# Substitutions in a nanobody against rice alpha-amylase/subtilisin inhibitor

The starting design was a 120-residue nanobody that sat against a mostly loop-covered face of the alpha-amylase/subtilisin inhibitor from rice (Oryza sativa subsp. japonica). However plausible, all structures and binding effects described here were computed rather than measured.

Target sequence: APPPVYDTEGHELSADGSYYVLPASPGHGGGLTMAPRVLPCPLLVAQETDERRKGFPVRFTPWGGAAAPEDRTIRVSTDVRIRFNAATICVQSTEWHVGDEPLTGARRVVTGPLIGPSPSGRENAFRVEKYGGGYKLVSCRDSCQDLGVSRDGARAWLGASQPPHVVVFKKARPSPPE

Starting nanobody: DVQLVESGGGLVQAGGSLRLSCAASGFTFSDYIMYWGRQAPGKGREWVSGISPSGSLTAYASSVKGRFTISRDNAKNTLYLQMNNLKPEDTALYYCARIVNDRYGLKMYWGQGTQVTVSS

Modelled complex:
Amino acid sequence: APPPVYDTEGHELSADGSYYVLPASPGHGGGLTMAPRVLPCPLLVAQETDERRKGFPVRFTPWGGAAAPEDRTIRVSTDVRIRFNAATICVQSTEWHVGDEPLTGARRVVTGPLIGPSPSGRENAFRVEKYGGGYKLVSCRDSCQDLGVSRDGARAWLGASQPPHVVVFKKARPSPPE
Amino acid sequence: DVQLVESGGGLVQAGGSLRLSCAASGFTFSDYIMYWGRQAPGKGREWVSGISPSGSLTAYASSVKGRFTISRDNAKNTLYLQMNNLKPEDTALYYCARIVNDRYGLKMYWGQGTQVTVSS
């Protein structure tokens, strides 16, 4: 089997956990979050500008949904679905997919339902790959494209672009700190 | 504390014009996307228009496109909605809004609203 993805504490990433997606190096902004464009819905995946803000945590689901109960590990180079574990102003799924931003044509990661026909069925298929002292996220619809962040206005947006956004995964804690 | 205070509503005949204002305080206005929404009697609240922090991108609901213009003056912390060629179906309570990000997710913060009534 492909090797596990590891969190910042050295534990395997699990489909049962929630994780902040943070830049691997300091000085590169905050964690991944949801933000609107001029339309309030759907929300797009963006990077927090303030380095201290972790964004919202995500959950990973292996492709094909909740497969065998004994294999909950998230592994490099394998297809996953990703969704934010957070409430939204859009009464919709927070699951990620790649789509074209209507106003700019930029290929972006968008949250919400996958609208329209999906010839490949893979608009919501992502992979985690080892890269640059951390991980990168990859979208593999018909061919694989690295996900990077690009600034548009005051905010950076996740989409199909270079260079890859190099990340680590920090497990989210549901309780107050002890 | 965040405040959004709308003004400029009133009674107007069909075909007429109004300009709404929204005075903002308690946050860095120029950092935020701003929205107008409205609620007609007996209906749910609907999105009308949005504008980017710099004002460089705007979007409109199809029912108002070409008739309404959203703008902002970041030096005055003020959002505007110029409404032209008003129709009776534009009768509603108009709100400005911003999205707030709390630890649990995103939610909409609305002002108190200003009434627009369009007579036939």

Residues are numbered sequentially along each chain, without an antibody numbering scheme. The binder's Ile33 and Tyr35 in CDR1, Trp47 in the framework, and Leu57 and Ala59 in CDR2 gathered around the target loop running from Pro36 to Pro40.

In CDR3, Ile99 lay against target Pro36 and Ile89, and Leu106 against target Met34, Leu43 and Phe56. Main-chain hydrogen bonds joined binder Tyr104 to target Ala87, and binder Leu106 to target Ala87 and Ile89.

## Trial 1: D102K

Asp102 in CDR3, which only grazed target Phe56, became lysine. Computed binding went down relative to the starting design, which remained the running best. The variant could not be placed reliably on the target, so its contacts offered no explanation for the cost of reversing this charge.

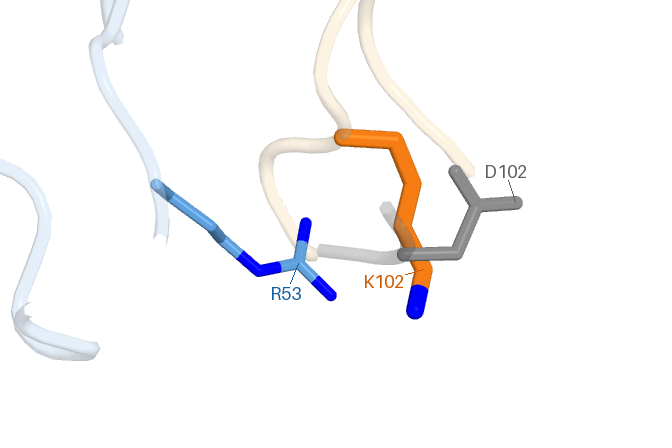
D102K near target Arg53, with the old binder overlaid on the new pose, the old side chain gray, the new one orange and target residues blue. Each close-up shows one of several predicted models, with close polar atoms joined by dashes; the discussion ignores those that don't recur across predictions.

## Trial 2: Y35F

The binder's Tyr35 rested on target Pro36 and Pro40 and hydrogen-bonded to the backbone of target Arg37. Changing it to phenylalanine gave a poorer predicted binder, and tyrosine stayed. No dependable pose emerged, but the two residues differ only by a hydroxyl, making the loss of that hydrogen bond the likely cause.

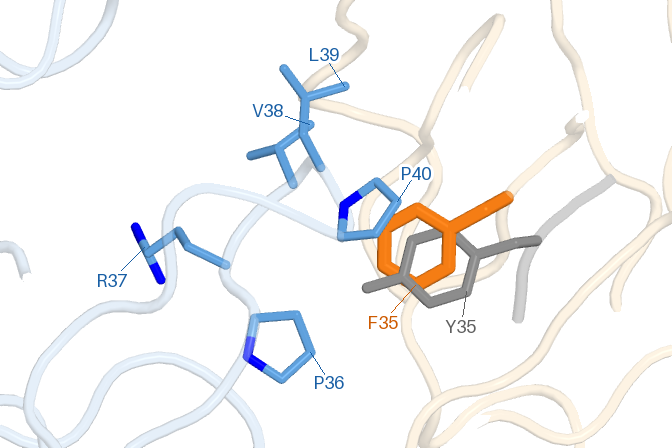
Y35F beside the target loop from Pro36 to Pro40.

## Trial 3: N101E

Glutamate replaced Asn101, a CDR3 residue in faint contact with target Thr33, Glu48, Arg53 and Phe56. The modelled interface improved, and N101E joined the running best. Glu101 formed a salt bridge with target Arg53 and leaned on Phe56, gains that apparently outweighed having the target's negatively charged Glu48 close by.

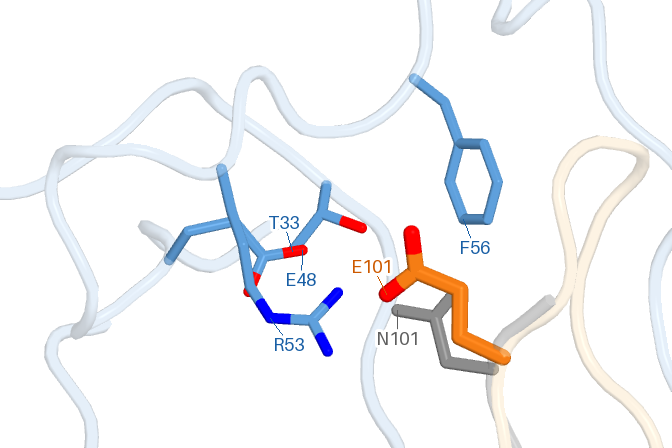
N101E among target Thr33, Glu48, Arg53 and Phe56.

## Trial 4: E101D

The binder's new Glu101, engaged with target Arg53 and Phe56, was shortened to aspartate. Computed binding was about the same, so glutamate was retained. Asp101 kept the salt bridge and remained near target Glu48 but lost the Phe56 contact, suggesting that charge mattered more here than reach.

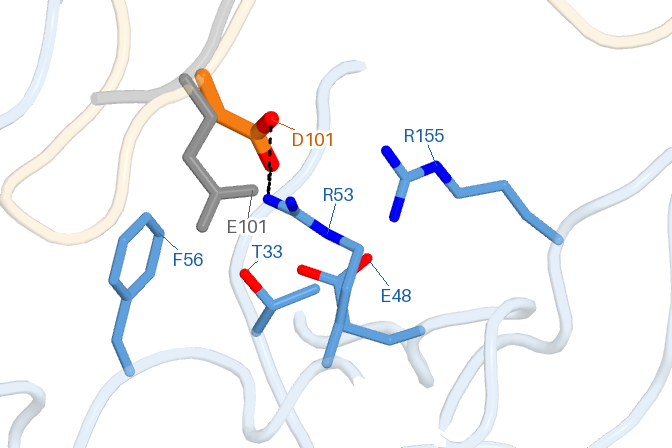
E101D with target Thr33, Glu48, Arg53, Phe56 and Arg155.

## Trial 5: E101R

Binder Glu101, paired with target Arg53 and close to Glu48, was next changed to the oppositely charged arginine. Predicted binding held roughly level, and the running best stood.

Arg101 switched partners, forming a salt bridge with target Glu48 while lying near the like charge of Arg53. It also touched target Gly55 and Phe56 and hydrogen-bonded to the Gly55 backbone. Because this patch offered both charges, either sign probably met one attraction and one repulsion.

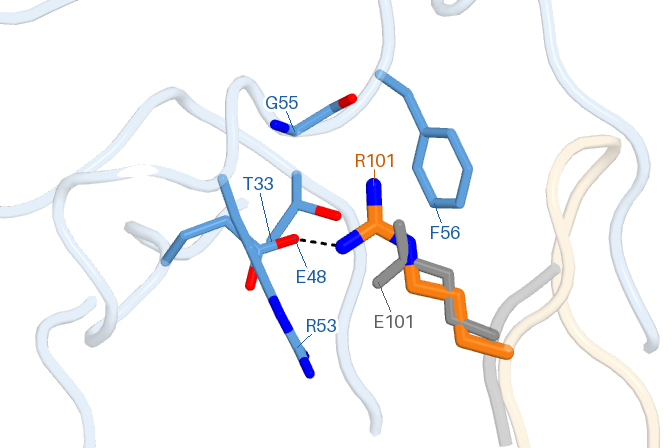
E101R with target Thr33, Glu48, Arg53, Gly55 and Phe56.

## Trial 6: I99T

Ile99 in CDR3, nestled against target Pro36 and Ile89, became threonine. Computed binding fell sharply, and the substitution was discarded. The pose was uncertain, but a smaller, more polar side chain would plausibly fill the space poorly and leave a hydroxyl among nonpolar neighbors.

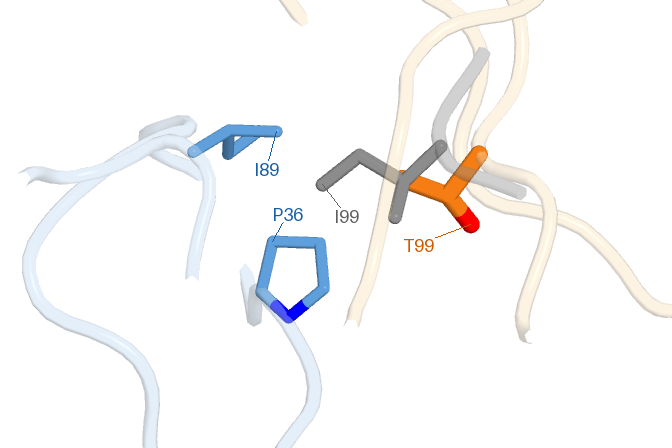
I99T beside target Pro36 and Ile89.

## Trial 7: Y35F

Phenylalanine was tried at binder position 35 with Glu101 now in place. In this design Tyr35 touched target Val38 and Pro40 and still bonded to the Arg37 backbone. The substitution was again predicted to weaken binding and was not kept.

The phenyl ring lay against target Pro36, Leu39 and Pro40, but the hydrogen bond was gone. Binder Ile33 also lost contact with target Arg37, and binder Trp47 with target Leu39. The hydroxyl may therefore have helped align the loop with several binder residues.

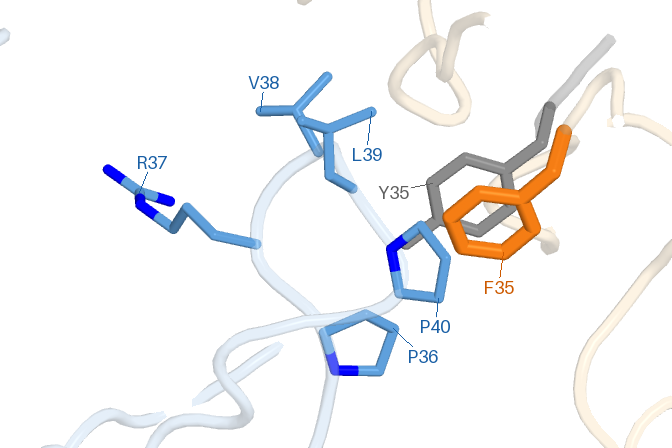
Y35F with target Pro36, Arg37, Val38, Leu39 and Pro40.

## Trial 8: I51V

Ile51 in CDR2, just within reach of target Val38, was trimmed to valine. The variant was a comparable predicted binder and was not carried forward. Although some contacts shifted elsewhere, Val51 skimmed the same target residue, so the missing carbon had probably contributed little.

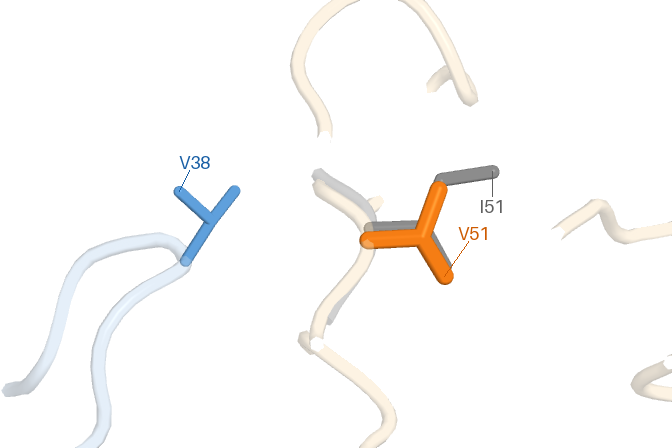
I51V near target Val38.

## Trial 9: S52W

Tryptophan replaced Ser52, another CDR2 residue that only brushed target Val38. The modelled interface deteriorated badly, and serine stayed. The binder had no clear placement, possibly because so large a ring could not fit without disturbing the approach to the target loop.

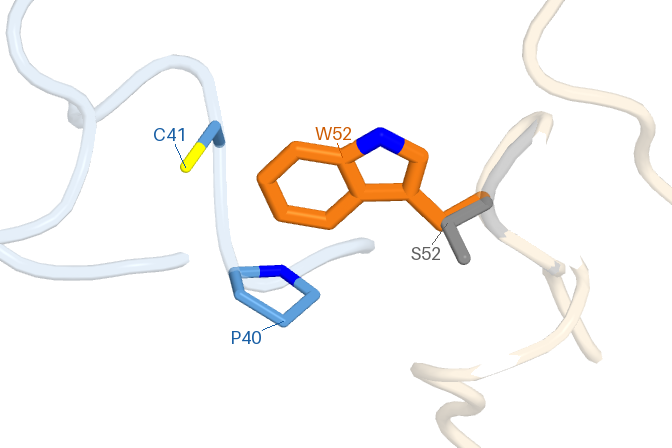
S52W with target Pro40 and Cys41, the old binder superimposed on the new pose.

## Trial 10: G105Y

Gly105 in CDR3, in light contact with target Phe56, Ala86 and Ala87, became tyrosine. Computed binding hardly moved, and the running best kept glycine.

Tyr105 settled against target Ala87, and new contacts elsewhere included a main-chain hydrogen bond between binder Asp31 and target Ala154. However, binder Ile33, Leu57 and Ile99 lost their respective contacts with target Pro36, Val38 and Ile89. The gains and losses may have cancelled.

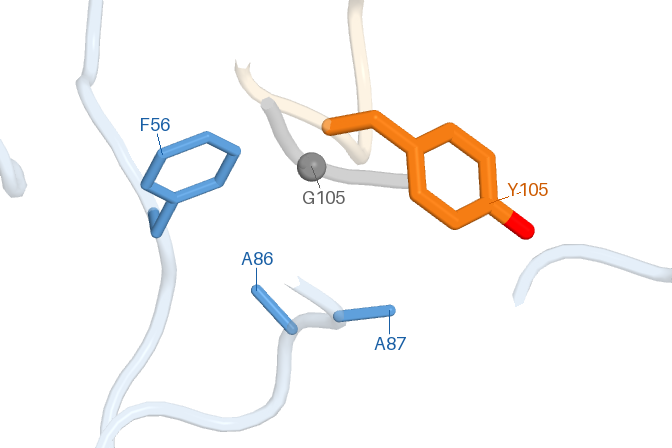
G105Y beside target Phe56, Ala86 and Ala87.

## Trial 11: E101Y

Tyrosine took the place of binder Glu101, which paired with target Arg53 and rested on Phe56. The result was a much poorer predicted binder and was set aside. With no trustworthy pose, the cause remained uncertain. Tyrosine lacked the charge shared by glutamate, aspartate and arginine, and its rigid ring may also have fitted badly.

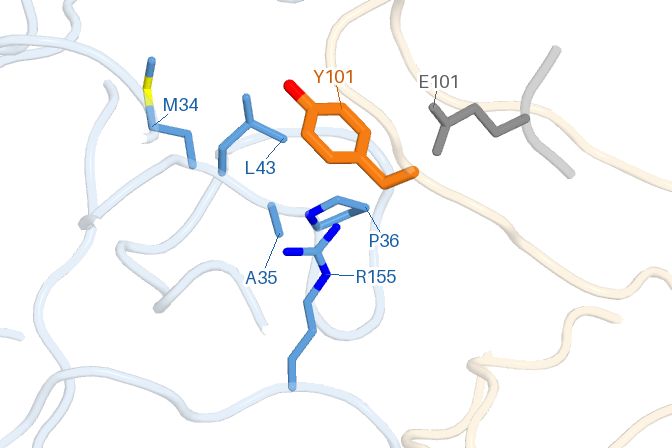
E101Y with target Met34, Ala35, Pro36, Leu43 and Arg155, the old binder overlaid on the new pose.

## Trial 12: D31N

Asp31 in CDR1, which had no consistent contact with the target, became its neutral counterpart, asparagine. Predicted binding was essentially unchanged, so aspartate remained. Asn31 found no steady partner either, which probably explained the indifference. Elsewhere, binder Arg103 and Tyr104 reached the target's terminal Glu178 and binder Leu57 left target Val38, with no net benefit.

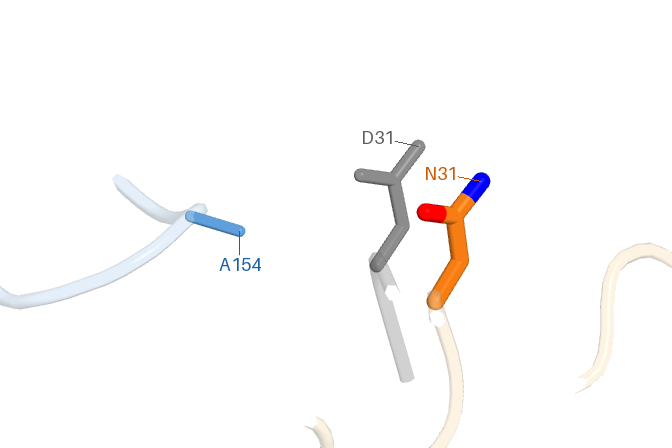
D31N shown with target Ala154.

## Trial 13: L57E

Leu57 in CDR2, lying against target Val38 and Leu103 in the running best, became glutamate. The substitution was predicted to strengthen binding and was carried forward with N101E.

Glu57 made only glancing contact with target Val38, so the contacts did not explain the gain. Leucine's hold on Val38 had lapsed in several earlier variants at no evident cost, suggesting that there was little to lose.

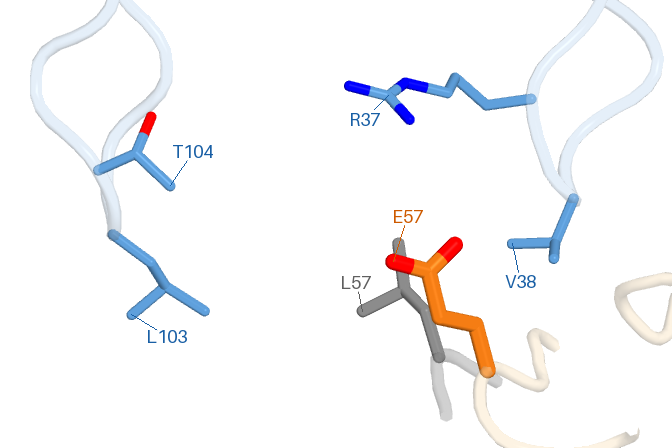
L57E with target Arg37, Val38, Leu103 and Thr104.

## Trial 14: K107S

Serine replaced Lys107, a CDR3 residue that scarcely reached target Ile89. Computed binding stayed about level, and lysine was retained. Ser107 was similarly peripheral, which likely accounted for the result. Among the shifts elsewhere, binder Arg103 and Tyr104 met target Pro176, while binder Glu101 lost its salt bridge to target Arg53. That pairing was perhaps dispensable when other contacts formed.

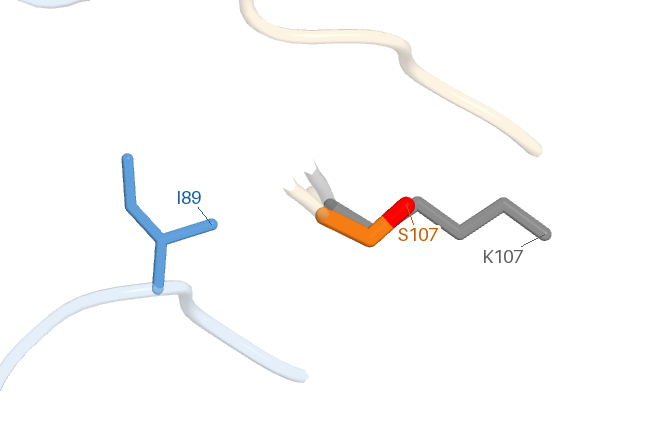
K107S near target Ile89.

## Trial 15: A59W

Ala59 in CDR2, tucked against target Val38 and Leu39, was enlarged to tryptophan. Computed binding went down steeply, and alanine stayed. The complex could not be modelled with confidence. Since alanine already reached the loop, there was probably no room for an indole ring.

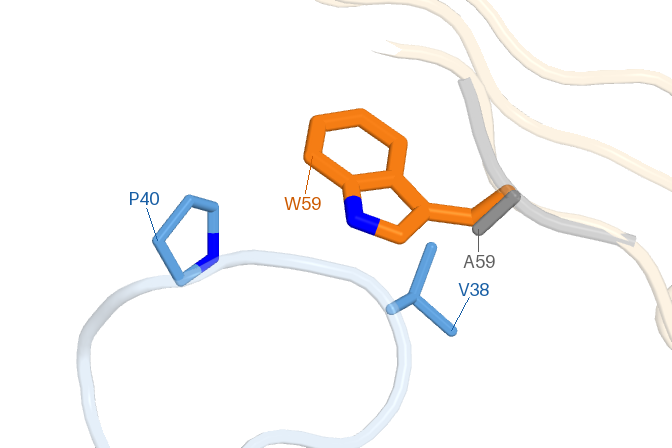
A59W with target Val38 and Pro40, the old binder superimposed on the new pose.

## Trial 16: E101I

Binder Glu101, with its contacts to target Arg53 and Phe56, was exchanged for isoleucine. The modelled interface deteriorated, leaving the running best as it was. Ile101 still touched Phe56 but could form no salt bridge. Together with asparagine and tyrosine, it suggested that an uncharged residue made poor use of this patch.

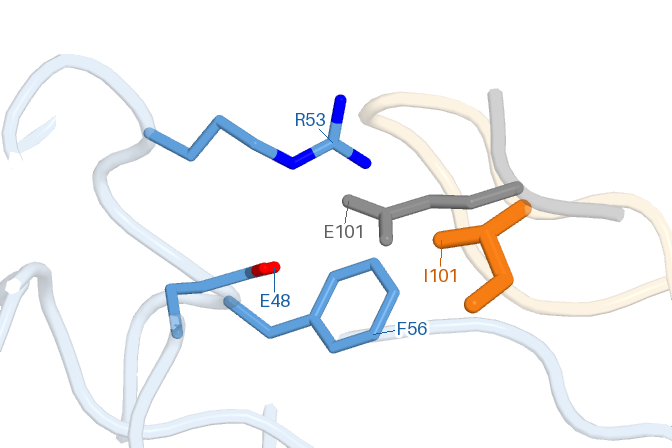
E101I among target Glu48, Arg53 and Phe56.

## Trial 17: M108W

Met108 in CDR3, in marginal contact with target Ile89, became tryptophan. This was a far better predicted binder and became the running best. Trp108 pressed against both Pro40 and Ile89 of the target. Its broad ring probably covered nonpolar surface that methionine had left exposed, spanning two loops the binder already held.

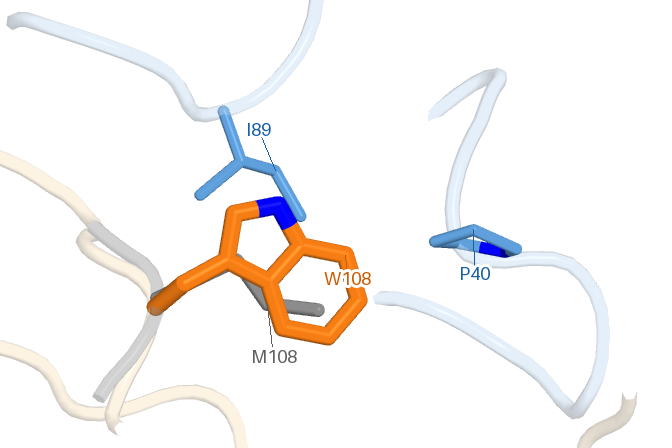
M108W beside target Pro40 and Ile89.

## The final design: L57E, N101E and M108W

The best design overall had this sequence: DVQLVESGGGLVQAGGSLRLSCAASGFTFSDYIMYWGRQAPGKGREWVSGISPSGSETAYASSVKGRFTISRDNAKNTLYLQMNNLKPEDTALYYCARIVEDRYGLKWYWGQGTQVTVSS

Its computed binding was far better than that of the starting design, and its interface was predicted with confidence. Most of the original contacts survived. Binder Glu57 now formed a salt bridge with target Arg37, a possible reason for the benefit of L57E, although that pairing was not seen when the substitution was introduced.

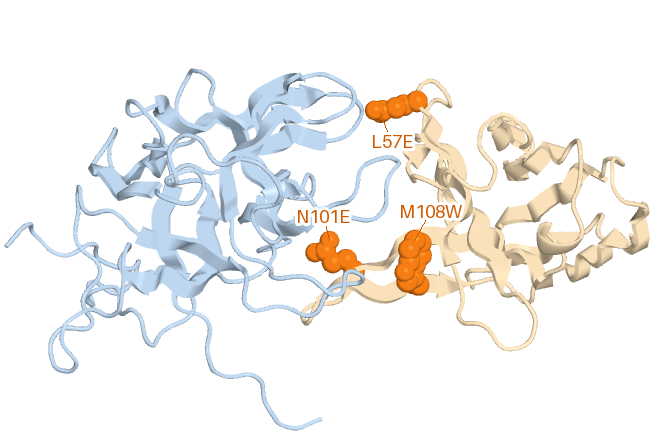
The final complex, with the target pale blue, the binder pale orange, and the side chains from L57E, N101E and M108W as orange spheres.

## What this target wants from a binder

The predictions favored a largely nonpolar grip on the target's Pro36 to Pro40 loop and Ile89. On the binder, that meant a hydrophobic isoleucine at 99, a large aromatic ring at 108, and a tyrosine at 35 whose hydroxyl could reach the target backbone. Binder Ile33, Trp47 and Leu106 added packing, and Tyr104 and Leu106 made main-chain bonds to target Ala87, though none of these was tested by substitution.

Around that core, the models preferred charge. Glutamate outdid leucine at binder position 57, near target Arg37. At binder position 101, facing target Glu48 and Arg53, glutamate, aspartate and arginine served about equally well.

The predictions argued against uncharged residues at binder position 101, phenylalanine at 35, threonine at 99 and lysine at 102. They also made the value of bulk depend on location: tryptophan was strongly favored at 108, where it could span two target loops, and strongly disfavored in place of the small CDR2 residues at 52 and 59.